Client: The target is a flavin reductase from an Acidimicrobiia bacterium.

Target sequence: MTVVTSAHGGEASGMTVSAFSSVSMDPPLVLVCLTRGKPTTDLIEGSRRFVVNILAADQQTVSDQFAYLDAEERLFSVAYEQDDTGLPVLDGAVAHLVCRVQRTEEAGDHLIFIGEVESGDVSDGDPLLYYRGAYLG

Starting nanobody sequence: QVQLQESGGGLVQAGGSLRLSCAASGYTVSTYDSGWYRQAPGKEREFVAAIIGVGFRNYADSVKGRFTISRDNAKNTVYLQMNSLKPEDTAVYYCAAKYQRGSNEIYWGQGTQVTVSS

Consultant: All structures and binding effects here are computed predictions, not measurements.

Client: Numbering each chain sequentially, the first step is G35->N in the binder's CDR1, where glycine only grazes target F76. What happens?

Consultant: Predicted affinity falls sharply, so the parent sequence, the best design so far, stays. The mutant cannot be placed reliably, but there may be little room for a side chain beside F76.

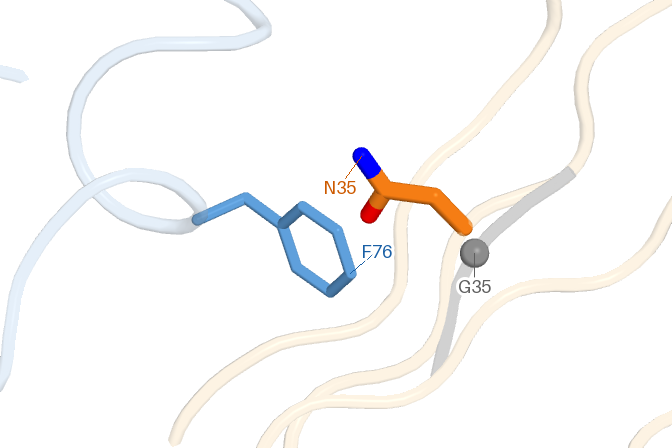
G35->N beside target F76, with the old residue gray, the new one orange and the target blue. In every panel, a dashed line is a polar contact in that particular model; the text goes by what most predictions agree on, which may be fewer bonds.

Client: And S103->R in CDR3, where serine lightly touches target A79?

Consultant: The prediction is essentially unchanged, and serine stays. Arginine also just brushes A79, apparently finding no partner for its charge.

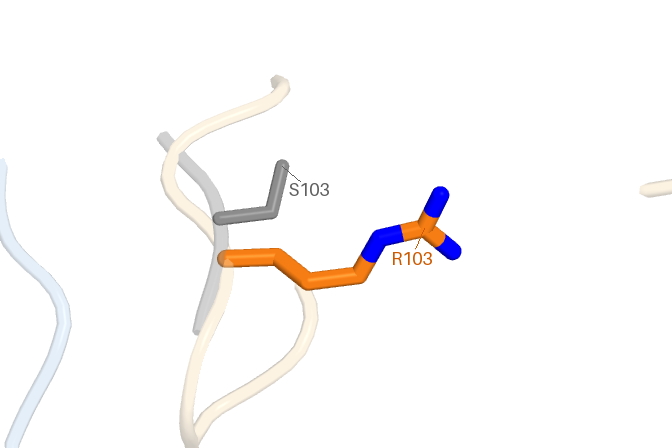
S103->R, with no target residue close enough to draw.

Client: Y99, also in CDR3, has no consistent target contact. What about Y99->F?

Consultant: It scores level with the parent sequence and is not kept. Phenylalanine makes no steady contact either, so the hydroxyl seems dispensable.

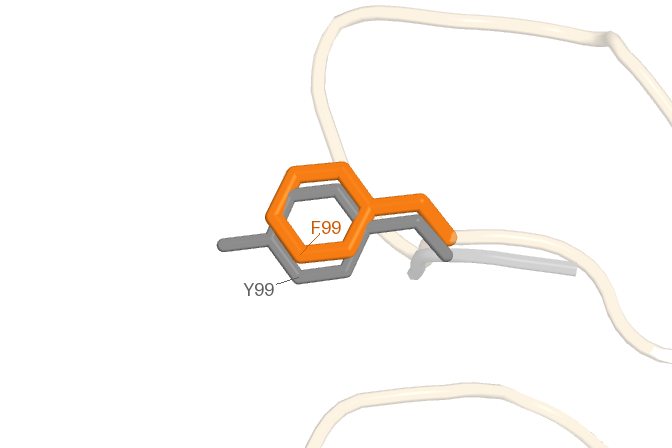
Y99->F, with no target residue in drawing range.

Client: Next is N58->V in CDR2. The asparagine hydrogen-bonds to the backbone of target A12 and E72 and rests against E72.

Consultant: This is expected to be a much weaker binder and is dropped. Its placement is uncertain, but valine's side chain cannot form hydrogen bonds, a likely cause.

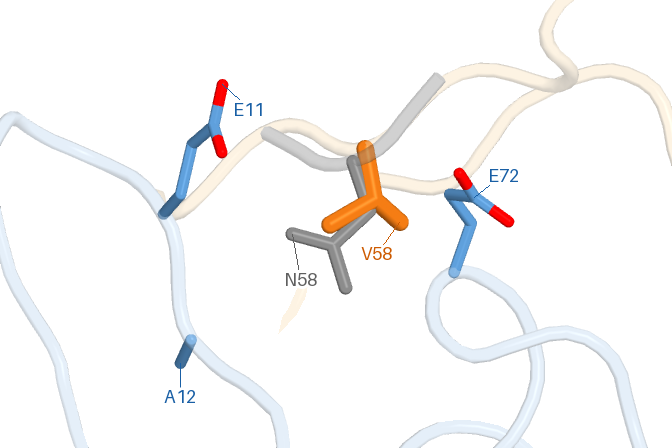
N58->V with target E11, A12 and E72.

Client: What of A96->F in CDR3, where alanine sits against target F76?

Consultant: It comes out behind in the prediction, so alanine stays. No dependable pose emerges; a ring may simply be too large where a methyl group fits.

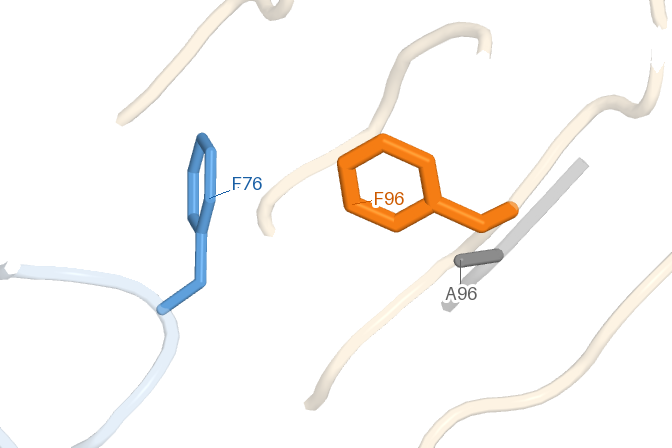
A96->F beside target F76.

Client: Y59 in CDR2 skims target E72. How does Y59->N fare?

Consultant: Predicted affinity holds steady, and the mutation is not adopted. Asparagine skims E72 too. Binder Q100 loses its backbone hydrogen bond with target Y80, and binder R101 its salt bridge with target E81, so the contacts do not explain the tie.

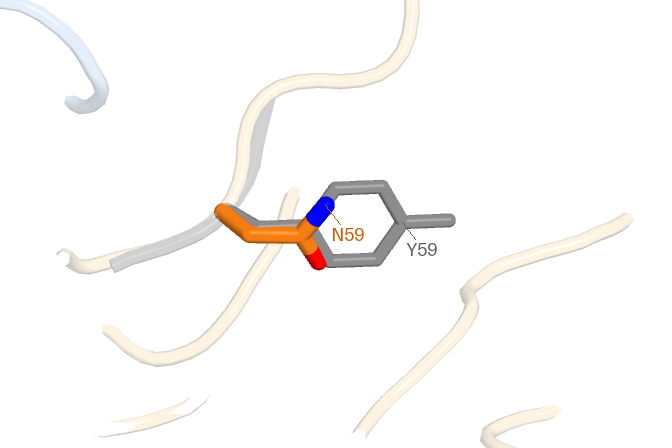
Y59->N, with no target residue near enough to show.

Client: And Y59->F, at that same glancing contact?

Consultant: Again the prediction is level, and tyrosine stays. Phenylalanine hardly reaches target E72, suggesting that this position contributes little.

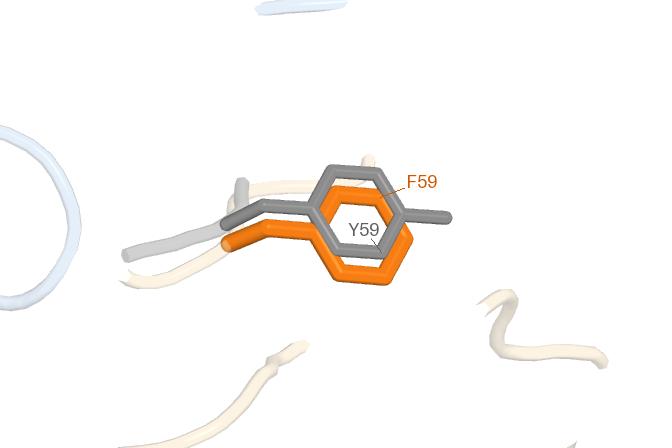
Y59->F, with no target residue in drawing range.

Client: F56 in CDR2 lies against target A7, G10, E11, A12 and G86. What does F56->Y do?

Consultant: Predicted affinity rises, and Y56 enters the parent sequence. The ring keeps those contacts and adds a hydrogen bond to the backbone of G86. The hydroxyl probably supplies a polar anchor at no cost to packing.

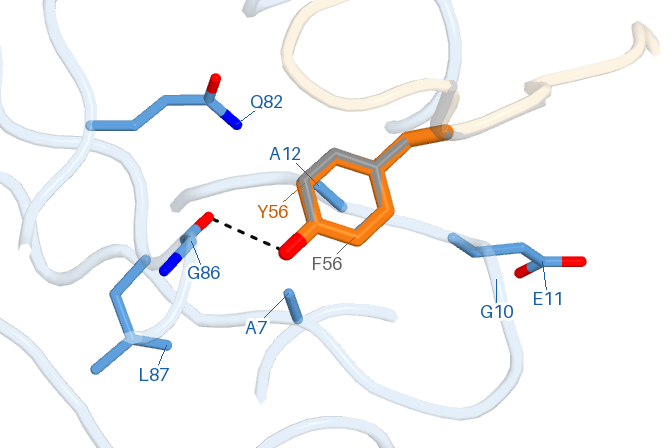
F56->Y among target A7, G10, E11, A12 and G86.

Client: Then G53->L in CDR2, where glycine's backbone hydrogen-bonds to target Y80?

Consultant: It scores below the parent sequence and is discarded. Leucine leans on target Q82, but the Y80 bond disappears, along with binder V54's backbone bond to Q82 and binder Y56's packing against target G86. The bulk probably displaces the loop.

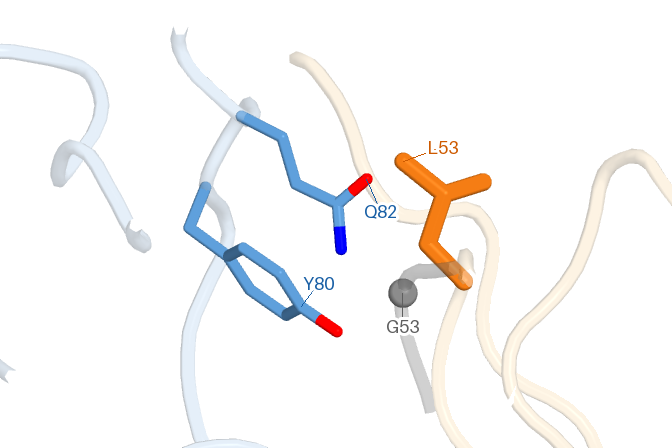
G53->L with target Y80 and Q82.

Client: G102 in CDR3 makes a backbone hydrogen bond to target D91. What about G102->K?

Consultant: It comes out ahead in the prediction and is carried forward. Lysine gives up that bond and only brushes target V78 and A79. Binder Q100 gains packing on target Y80, while binder N104 loses its bond to A79's backbone. These contacts offer no clear explanation; the loop may settle differently, or positive charge may suit this acidic surface.

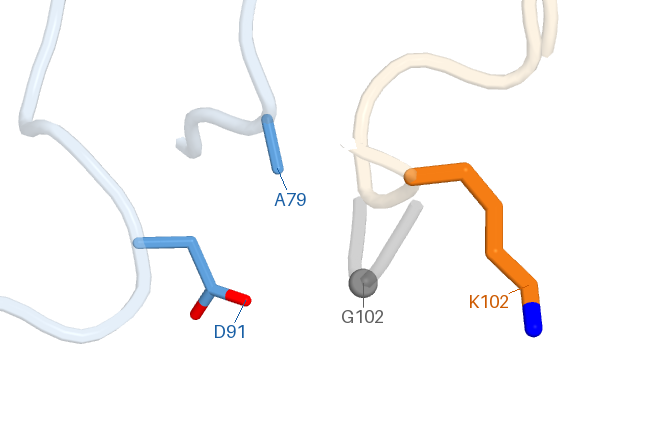
G102->K with target A79 and D91.

Client: How about V54->Q in CDR2? Valine touches target Q82 and hydrogen-bonds to it through its own backbone.

Consultant: Predicted affinity barely moves, so valine remains. Glutamine keeps both interactions and reaches target G86 as binder Y56 loses its packing there, perhaps an even trade.

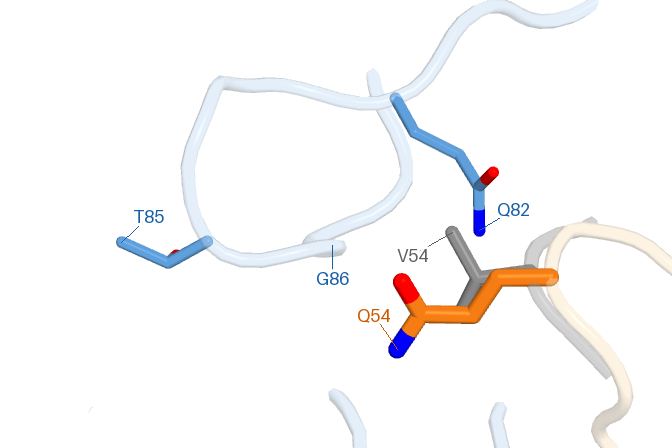
V54->Q with target Q82, T85 and G86.

Client: R101 in CDR3 lies against target E81 and forms a salt bridge with it. What follows from R101->F?

Consultant: A weaker binder is expected, and arginine stays. The ring contacts target Y80 and E81, but that packing apparently cannot replace the charge pair.

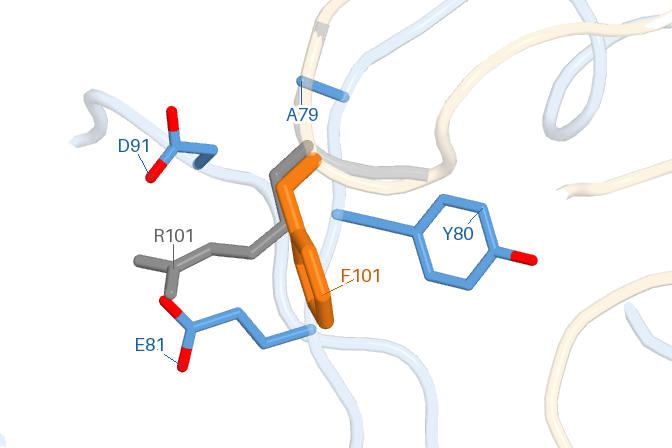
R101->F with target A79, Y80, E81 and D91.

Client: And I52->Q in CDR2, where isoleucine rests on target L75?

Consultant: This scores above the parent sequence and replaces it. Glutamine packs against target L75 and F76 and hydrogen-bonds to the backbone of both. Binder Y56 shifts from target G10 and E11 toward L75, Q82 and P88, and binder V54 loses its bond to Q82. The gain plausibly comes from satisfying backbone groups that a hydrocarbon side chain cannot.

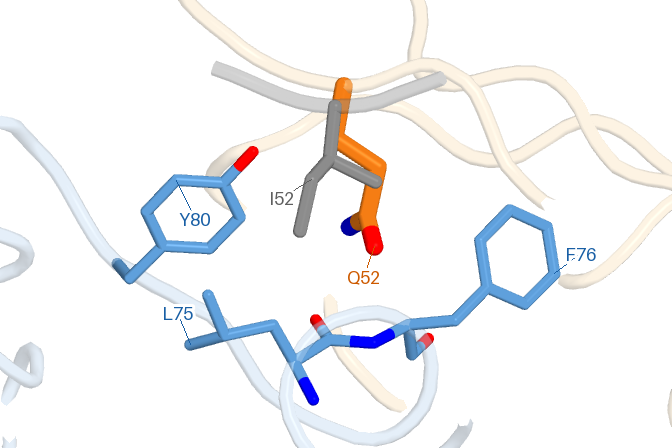
I52->Q with target L75, F76 and Y80.

Client: What about N58->D, at the asparagine bonded to the backbone of target A12 and E72?

Consultant: Predicted affinity falls steeply, and the mutation is rejected. There is no trustworthy pose. Aspartate has a similar shape, but lacks the amide's hydrogen-bond donor and brings negative charge near E72; either could hurt.

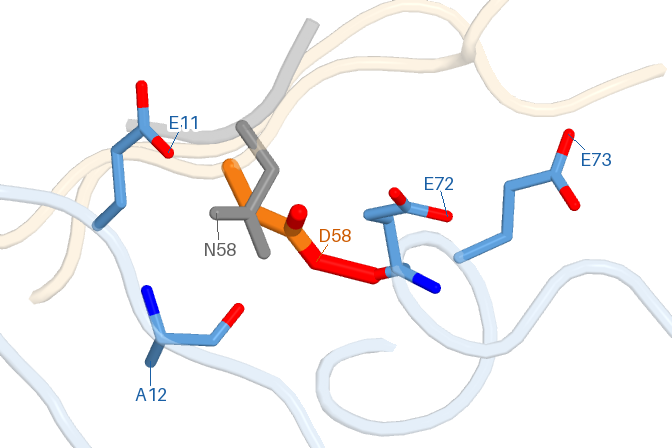
N58->D with target E11, A12, E72 and E73.

Client: K98 in CDR3 lies along target F76 and hydrogen-bonds to the backbone of target V78. How does K98->R do?

Consultant: It comes out far behind in the prediction, so lysine stays. Arginine keeps both interactions and adds packing on V78, and binder A50 meets F76. Binder Y56 swings back to target G10 and E11, leaving L75, Q82 and P88. The broader side chain may shift the fit, though the contacts hardly explain so large a loss.

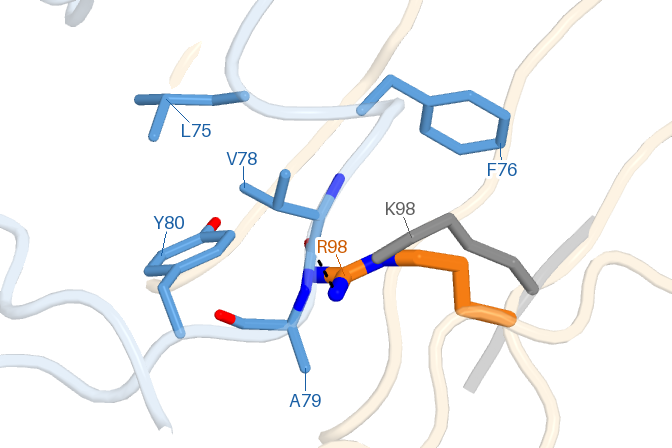
K98->R with target L75, F76, V78, A79 and Y80.

Client: Binder S103 now rests against target V78. What does S103->D bring?

Consultant: Predicted affinity falls, and serine is retained. Aspartate leaves V78 and only grazes target A79. Binder Q100 loses a hydrogen bond to target Q82, while binder V54 regains one. Since arginine was tolerated in an earlier step, negative charge near an acidic surface may be the problem.

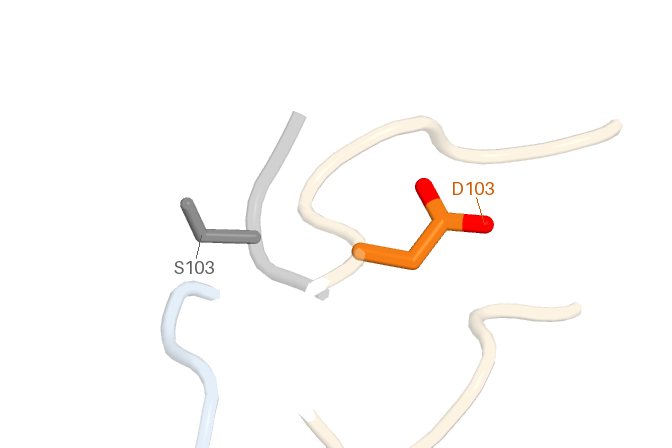
S103->D, with the old binder laid onto the new pose and no target residue close enough to draw.

Client: And G35->M, at the glycine just touching target F76?

Consultant: It scores far below the parent sequence and is dropped. Methionine packs against F76, as do binder F47 and A50, but binder Y37 loses its packing on target E73 and F76. Binder Q52 trades its bond to target L75 for one to Q82. As with asparagine, a side chain here probably crowds F76.

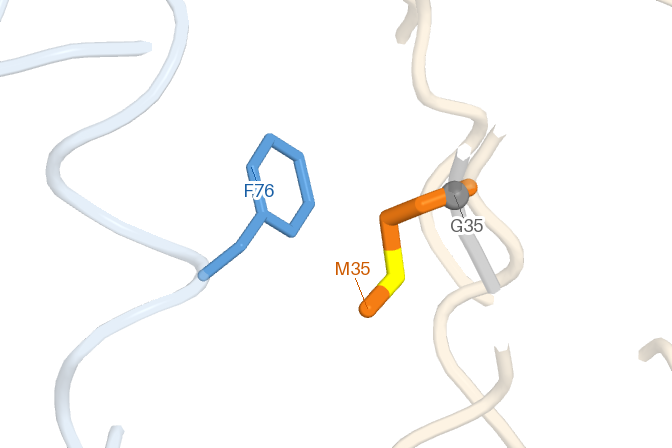
G35->M beside target F76.

Client: What happens with N58->F, where asparagine bonds to the backbone of target A12 and E72?

Consultant: A far weaker binder is expected, with no reliable pose, and asparagine stays. Valine, aspartate and phenylalanine all lack its side-chain donor, which suggests that the amide itself matters.

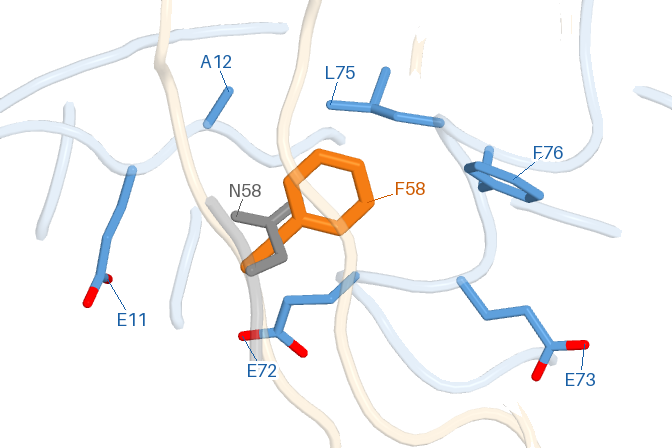
N58->F with target E11, A12, E72, E73, L75 and F76.

Client: Which design is best overall?

Consultant: The one carrying I52->Q/F56->Y/G102->K. It comes out far ahead of the start in the prediction, with a confidently modelled interface.

Final sequence: QVQLQESGGGLVQAGGSLRLSCAASGYTVSTYDSGWYRQAPGKEREFVAAIQGVGYRNYADSVKGRFTISRDNAKNTVYLQMNSLKPEDTAVYYCAAKYQRKSNEIYWGQGTQVTVSS

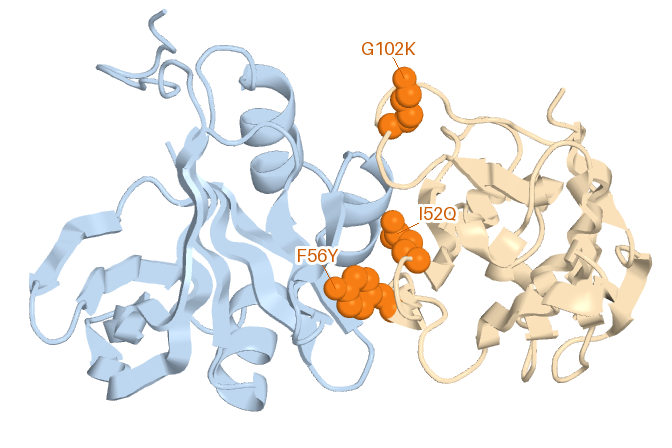
The final complex, with the target pale blue, the binder pale orange and side chains that differ from the start as orange spheres.

Client: So what does this target want from a binder?

Consultant: The predictions favor a close fit around target F76, with glycine at binder position 35, a small residue at 96 and lysine at 98. Binder D33, Y37 and F47 also line this region, and binder K64 pairs with target E11, though no step tests those four.

They also favor hydrogen bonds to the target's backbone, from amides at binder positions 52 and 58 and tyrosine at 56. Glycine suits 53, while CDR3 does well with arginine at 101, facing target E81 and D91, and lysine at 102. Binder positions 54, 59 and 99 tolerate the mutations tried.

The predictions argue against added bulk at binder positions 35, 53, 96 and 98, replacing the amide at 58, removing the charge at 101, or placing an acid at 103.